Q: Which surface does the binder cover? The target is a bacterial N-acetyltransferase of the GNAT superfamily: MWFVNVAWDGGTHAFLLDTCVDPGRQGEGIGAALVRRATDVTREAGCTWLHVDFEPHLERFYARCGFSPTPAGLLRL

The starting binder is a nanobody, numbered sequentially along its chain: QVQLVESGGGLVQAEGSLRLSCLVSGDAEYVILMGWYRQAPGKQREFVARIWSAGTTNYADSVRGRFTISKDNSKKTLYLQMGSLQPEDTAVYYCRLVSLNDYWGQGTQVTVSS

Predicted starting complex, target first:
Amino acid sequence: MWFVNVAWDGGTHAFLLDTCVDPGRQGEGIGAALVRRATDVTREAGCTWLHVDFEPHLERFYARCGFSPTPAGLLRL
Amino acid sequence: QVQLVESGGGLVQAEGSLRLSCLVSGDAEYVILMGWYRQAPGKQREFVARIWSAGTTNYADSVRGRFTISKDNSKKTLYLQMGSLQPEDTAVYYCRLVSLNDYWGQGTQVTVSS
Repeated sequence: MWFVNVAWDGGTHAFLLDTCVDPGRQGEGIGAALVRRATDVTREAGCTWLHVDFEPHLERFYARCGFSPTPAGLLRL
Repeated sequence: QVQLVESGGGLVQAEGSLRLSCLVSGDAEYVILMGWYRQAPGKQREFVARIWSAGTTNYADSVRGRFTISKDNSKKTLYLQMGSLQPEDTAVYYCRLVSLNDYWGQGTQVTVSS
């Protein structure tokens, strides 16, 4: 199942909240297309940053989509 | 196959209101956003409003405070509530749905008389 959930912060940042990209080769193709579409429409909307968090095995996939690593944190509430 | 059909346009006097609807037919998977755009004669199509898949909304400055975008997922329908209409709002209004593909409706005419 392939799902993209995009959130906007009210400013210049958008977030891929759901990283439902299948790790298979077929999934990588559809997933890359969805990420590219999300990138295009967030840029069109005036955002300057698109954020994603992902499981470690997807690091190469998101790097190929143009994402750069950056420190981030999660706090369990 | 996804199709978008707009309705609700028409002739209205200045300061009046209209509600546009956009019915989504077919199975729209992986929706990123839906939105409304408009094109006045002799002008380029311009952004009016969008609603992101997570539910937040954007508006063009020219319509902020007067227009409200919303959706009803059970009816597969996107709405644009247009209030305080002015003659410069006269245009063909287009519904857009962005997923793997970029889908557009055929447009509905809104004419605001002074």

A: It covers the target's N-terminal loop and strand, Trp2 to Trp8, and a helix face running from Ala33 to Ala45. The structures and changes in binding described here are all computed, never measured. Each mutant is built on, and compared with, the best design so far.

Q: Up, down or flat: predicted binding after binder asparagine 58 to leucine, in CDR2?

A: Down. Leucine still rests against target Trp8, and CDR1 gains contacts with the target's N-terminus. However, framework Tyr37 loses its hydrogen bond to target Glu44, which may contribute.

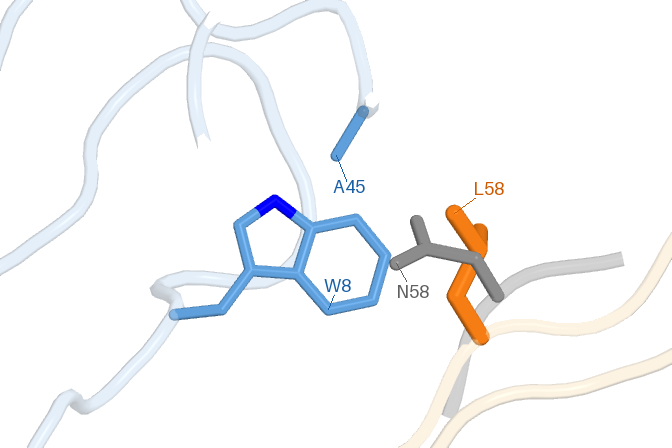
Asparagine 58 to leucine near target Trp8 and Ala45, with the old side chain gray, the new one orange and target residues blue. Throughout, dashed lines are the polar contacts of just the one model drawn; the text follows the consensus of the predictions, so the two can differ.

Q: Suppose CDR1 takes tyrosine 30 to arginine and isoleucine 32 to valine, and CDR3 serine 99 to asparagine. Is that an expected upgrade?

A: No, a downgrade, with no reliable placement of the binder. Originally, Tyr30 lies against target Trp2 and Leu34, Ile32 contacts Val4, Val6, Arg37 and Ala38, and the Ser99 backbone hydrogen-bonds to Arg37. No single mutation can be blamed.

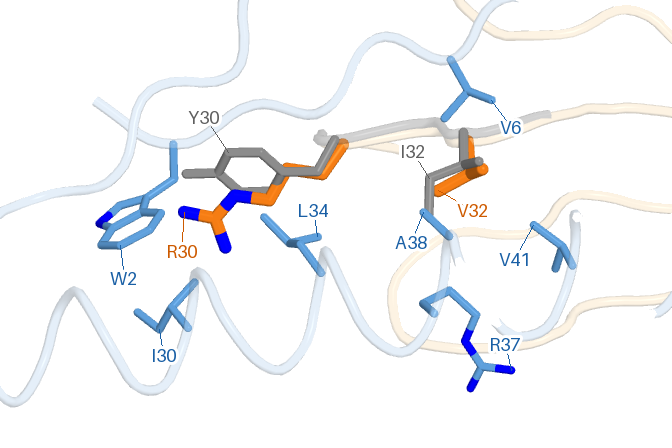
Tyrosine 30 to arginine and isoleucine 32 to valine, with target Trp2, Val6, Leu34 and Arg37.

Q: Does isoleucine 32 to leucine alone strengthen predicted binding?

A: No, it roughly matches the starting design. Leucine gives up target Val6 but keeps Val4, Arg37 and Ala38, so another hydrophobic side chain of this size seems to serve. Isoleucine stays.

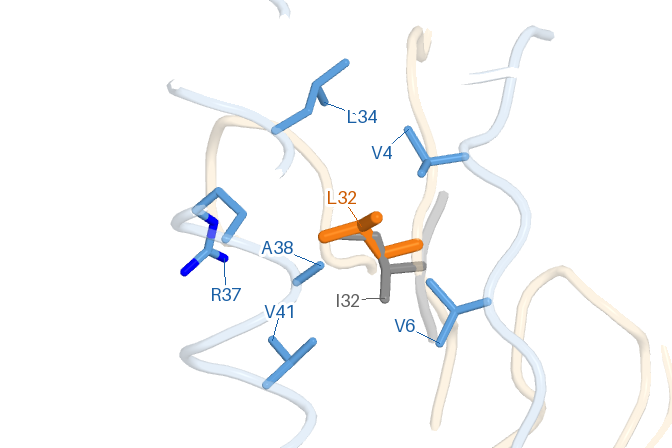
Isoleucine 32 to leucine among target Val4, Val6, Arg37 and Ala38.

Q: With leucine 33 to tyrosine, tryptophan 52 to aspartate and asparagine 101 to aspartate, is binding expected to be kept, gained or lost?

A: Likely lost, by a wide margin, and the pose is uncertain. In the starting design, Leu33 meets target Val41, Asn101 grazes Arg37, and Trp52 spans Val6, Trp8, Val41, Thr42 and Ala45. A small, charged group seems ill suited to that largely nonpolar patch, though the mutations are not separated.

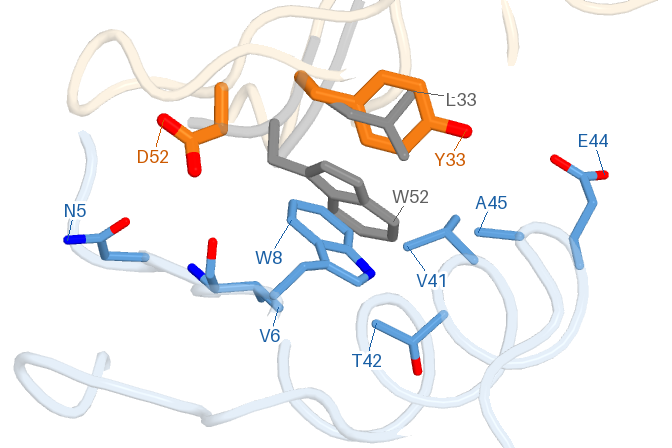
Tryptophan 52 to aspartate and leucine 33 to tyrosine, with target Val6, Trp8 and Val41.

Q: How do serine 53 to arginine, threonine 57 to glutamine and aspartate 102 to glycine alter the modelled interaction?

A: It is diminished, and no dependable pose emerges. Ser53 ordinarily hydrogen-bonds to the backbone of target Val6, while Thr57 only brushes Trp8 and Asp102 brushes Arg37. Arginine might crowd the strand, but that is a guess.

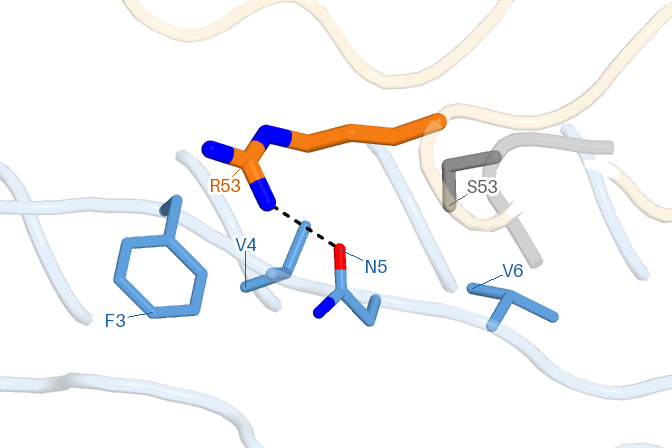
Serine 53 to arginine beside target Phe3, Val4, Asn5 and Val6.

Q: Up, down or flat: predicted binding after tryptophan 52 to methionine, in CDR2?

A: Down. Methionine holds target Val6 and Trp8 but loses Val41, Thr42 and Ala45, despite a new salt bridge from binder Asp102 to target Arg37. Tryptophan's broad ring apparently joins strand to helix in a way a slim chain cannot.

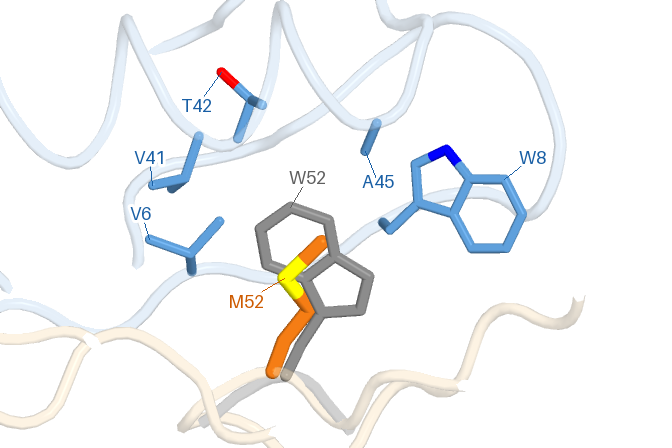
Tryptophan 52 to methionine among target Val6, Trp8, Val41, Thr42 and Ala45.

Q: Suppose aspartate 102 to arginine goes into CDR3. Is that a predicted upgrade?

A: No, a downgrade. Aspartate hardly reaches target Arg37. Arginine forms a salt bridge with target Glu44 but brings positive charge close to Arg37, and binder Tyr37 loses its bond to Glu44. Those costs probably outweigh the new pairing.

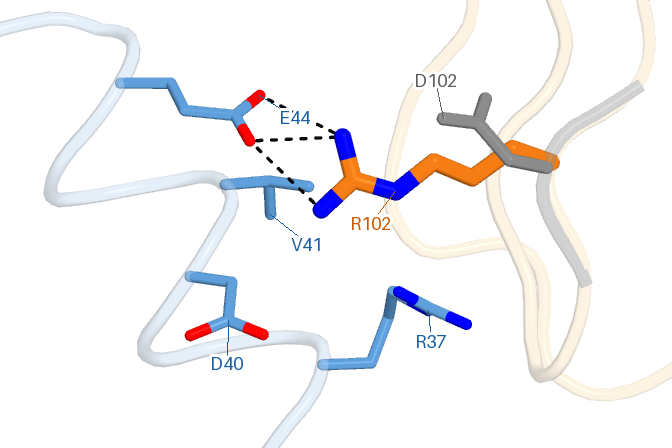
Aspartate 102 to arginine near target Arg37, Asp40 and Glu44.

Q: Does isoleucine 32 to lysine give stronger predicted binding?

A: No, it weakens sharply, and the binder cannot be placed with confidence. Lysine would presumably bury a charge among target Val4, Val6 and Ala38, next to positive Arg37, where isoleucine and leucine both fit.

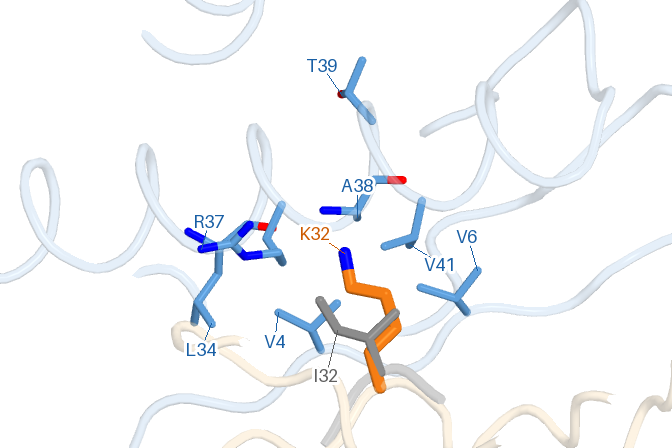
Isoleucine 32 to lysine, laid onto the earlier design's pose, with target Val4, Val6, Arg37 and Ala38.

Q: Is the mutant with serine 53 to glycine, in CDR2, expected to keep, gain or lose binding?

A: Likely to gain, so it becomes the best design so far. The hydrogen bond to target Val6 goes, and glycine only skims Phe3 through Val6. Meanwhile, binder Val24 and Ala28 meet target Met1, and Ala28 makes a backbone hydrogen bond with Trp2. Removing the side chain may let the target's N-terminus settle against the binder.

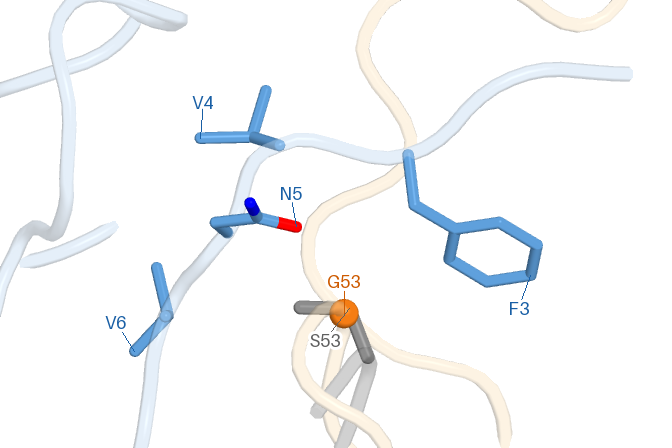
Serine 53 to glycine alongside target Phe3 through Val6.

Q: How does asparagine 58 to tyrosine change the modelled interaction?

A: It is diminished. Tyrosine keeps target Trp8, but binder Thr56 loses its hydrogen bond to the Trp8 backbone, and Ile32 and Val98 lose Val6 and Arg37 respectively. Binder Arg96 also nears the like-charged Arg37. As with leucine, a bulkier, less polar residue seems to disturb contacts elsewhere.

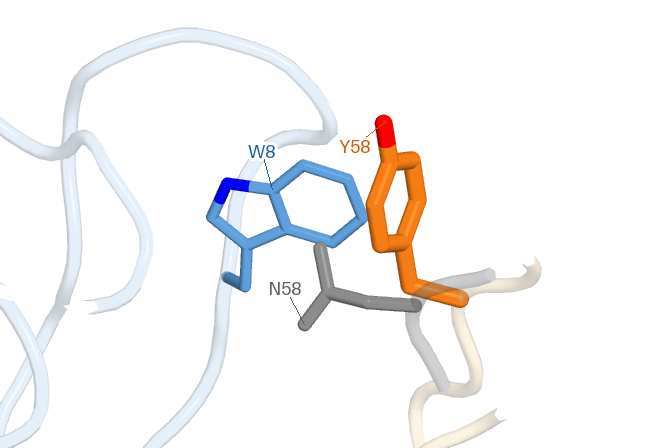
Asparagine 58 to tyrosine beside target Trp8.

Q: Up, down or flat: predicted binding after tyrosine 30 to phenylalanine, arginine 96 to valine and leucine 100 to threonine?

A: Far down. Valine forfeits the salt bridge from CDR3 to target Glu44. Threonine keeps Ala33 and Leu34 but drops a backbone hydrogen bond to Arg37. Phenylalanine keeps Leu34 and a backbone bond to Trp2, but trades packing against Trp2, Val4 and Ile30 for Gln26. Binder Trp52 and Ala54 also lose strand contacts. The damage cannot be assigned to one mutation.

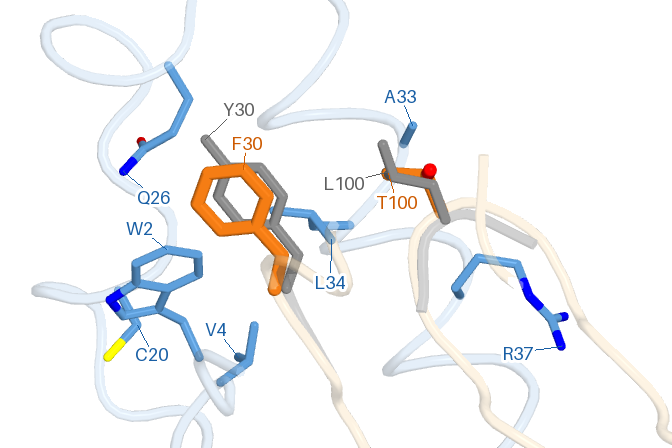
Tyrosine 30 to phenylalanine and leucine 100 to threonine, with target Trp2, Gln26, Ala33 and Leu34.

Q: Suppose serine 99 to threonine is swapped in. Is that an expected upgrade?

A: No, more of a wash, and serine stays. The backbone hydrogen bond to target Arg37 fades to a light touch, and binder Ile32 leaves Val6. Neither contact appears essential.

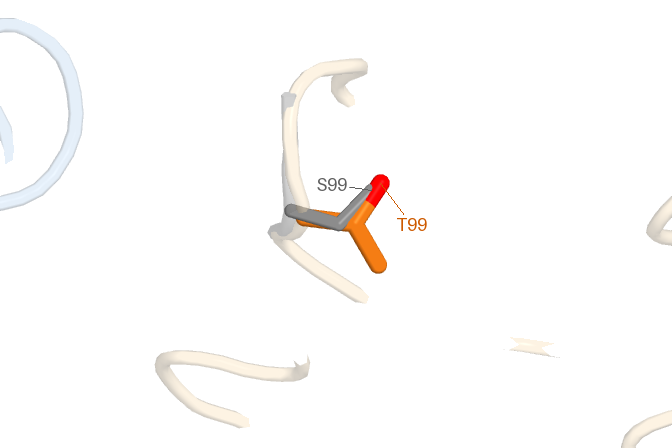
Serine 99 to threonine, with no target residue close enough to draw.

Q: Do threonine 56 to lysine, leucine 97 to lysine and valine 98 to isoleucine strengthen predicted binding?

A: No, it weakens greatly, with no trustworthy pose. Beforehand, Thr56 bonds to the target's Trp8 backbone, Leu97 grazes Met1, and Val98 lies against Arg37 and Val41. The added charges may be unwelcome, but the cause is unresolved.

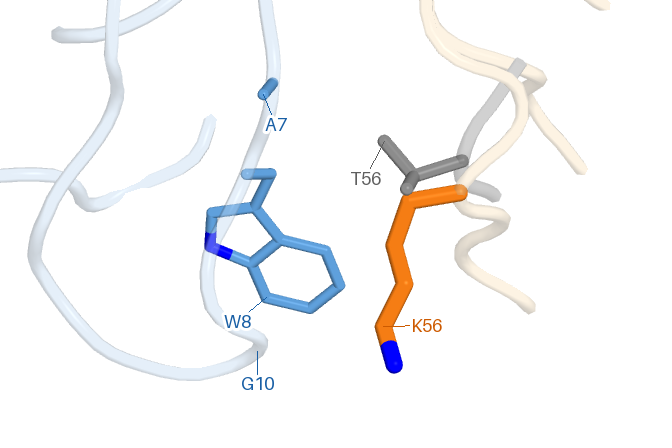
Threonine 56 to lysine near target Ala7, Trp8 and Gly10.

Q: With glycine 53 to leucine, serine 99 to aspartate and leucine 100 to methionine, is binding expected to be kept, gained or lost?

A: Likely lost, heavily, and the binder's placement is unclear. Leucine adds bulk where glycine skims the target's N-terminal stretch. The other mutations alter residues whose backbones bond to target Arg37, with Leu100 also covering Ala33 and Leu34. Crowding at 53 is plausible but not isolated.

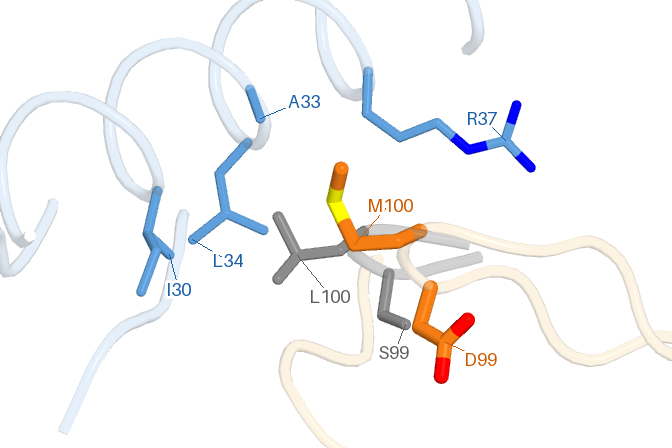
Leucine 100 to methionine and serine 99 to aspartate, with target Ala33, Leu34 and Arg37.

Q: How does alanine 54 to glycine, in CDR2, alter the modelled interaction?

A: It is enhanced, and the mutation is carried forward with Gly53. The backbone hydrogen bond with target Val6 survives, while packing against Asn5 and Ala7 goes, as does binder Ile32's contact with Val6. The contacts do not explain the gain, though glycine may let the turn adopt an easier shape.

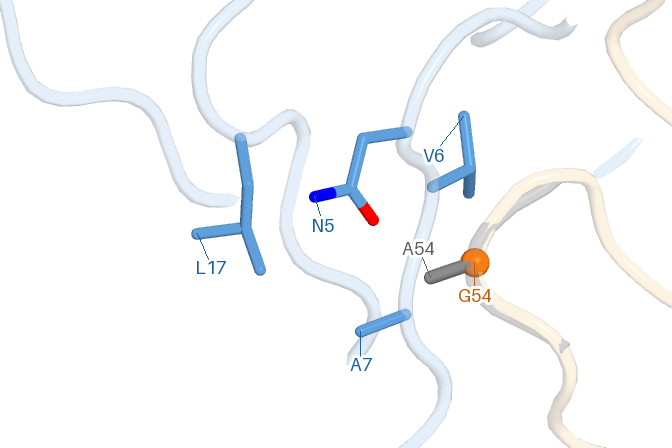
Alanine 54 to glycine beside target Asn5, Val6 and Ala7.

Q: Up, down or flat: predicted binding after threonine 56 to glycine?

A: Flat, so threonine stays. Glycine loses the hydrogen bond to the target's Trp8 backbone and makes no lasting contact, suggesting that this bond is dispensable.

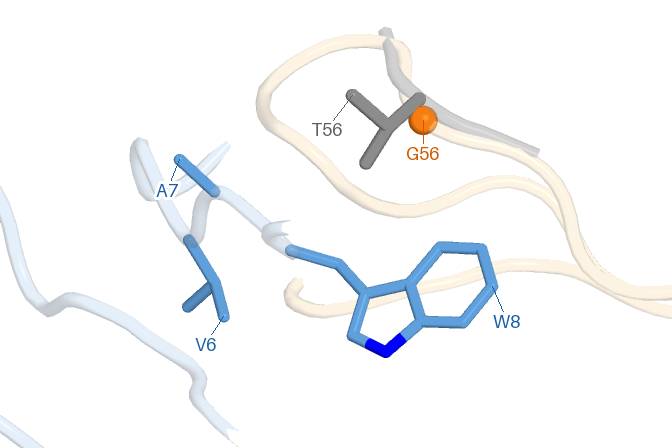
Threonine 56 to glycine near target Val6, Ala7 and Trp8.

Q: Suppose tyrosine 30 to aspartate, methionine 34 to leucine and threonine 56 to aspartate come together. Is that a predicted upgrade?

A: Yes, an upgrade, and all three join the best design so far. Asp30 loses target Ile30 but keeps Val4, Leu34 and the backbone bond with Trp2. The binder's Leu34, in CDR1, adds target Phe3 to methionine's contact with Met1. Asp56 keeps the Trp8 backbone bond and also nestles against that residue. The added packing may help, but the credit belongs to the set.

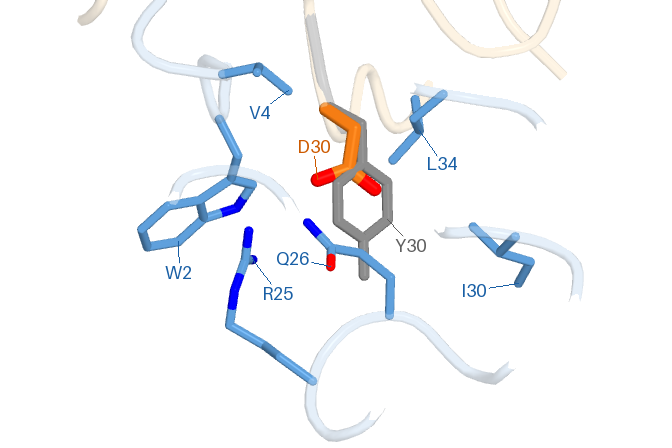
Tyrosine 30 to aspartate with target Trp2, Val4, Ile30 and Leu34.

Q: Does aspartate 56 to tyrosine bring stronger predicted binding?

A: No, it weakens markedly. Tyrosine lies against target Ala7 and gives up both the bond and the packing at Trp8, while binder Asp30 loses Val4. Since glycine is tolerated here, the ring's bulk is a likelier cause than the missing bond alone.

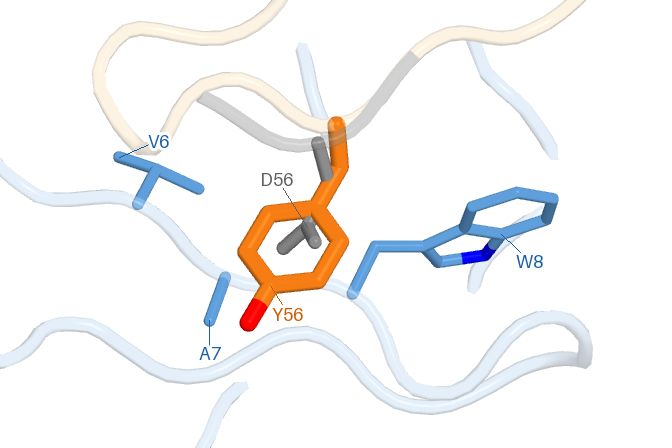
Aspartate 56 to tyrosine beside target Val6, Ala7 and Trp8.

Q: Which design comes out best overall?

A: The one carrying Asp30, Leu34, Gly53, Gly54 and Asp56. It has a confidently modelled interface and is predicted to bind far better than the start: QVQLVESGGGLVQAEGSLRLSCLVSGDAEDVILLGWYRQAPGKQREFVARIWGGGDTNYADSVRGRFTISKDNSKKTLYLQMGSLQPEDTAVYYCRLVSLNDYWGQGTQVTVSS

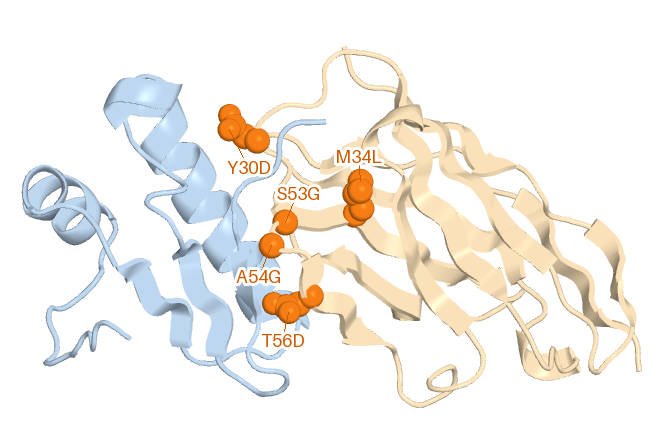
The final complex, with the target pale blue, the binder pale orange and side chains that differ from the start as orange spheres.

Q: What does this target want from a binder?

A: The predictions favor tryptophan at binder position 52, spanning strand and helix, and isoleucine or leucine at 32. They favor glycine at 53 and 54, a small residue at 56, and asparagine at 58. The backbones of binder residues 28, 30 and 31 pair with the target's N-terminus, while Leu34 covers target Met1 and Phe3. Along the helix, the best design keeps nonpolar Leu33, Val98 and Leu100, with Tyr37 and Arg96 holding target Glu44, though none of these is varied alone.

The predictions argue against lysine at 32, a slimmer side chain at 52, a bulky ring at 56, leucine or tyrosine at 58, and positive charge at 102, beside the target's Arg37.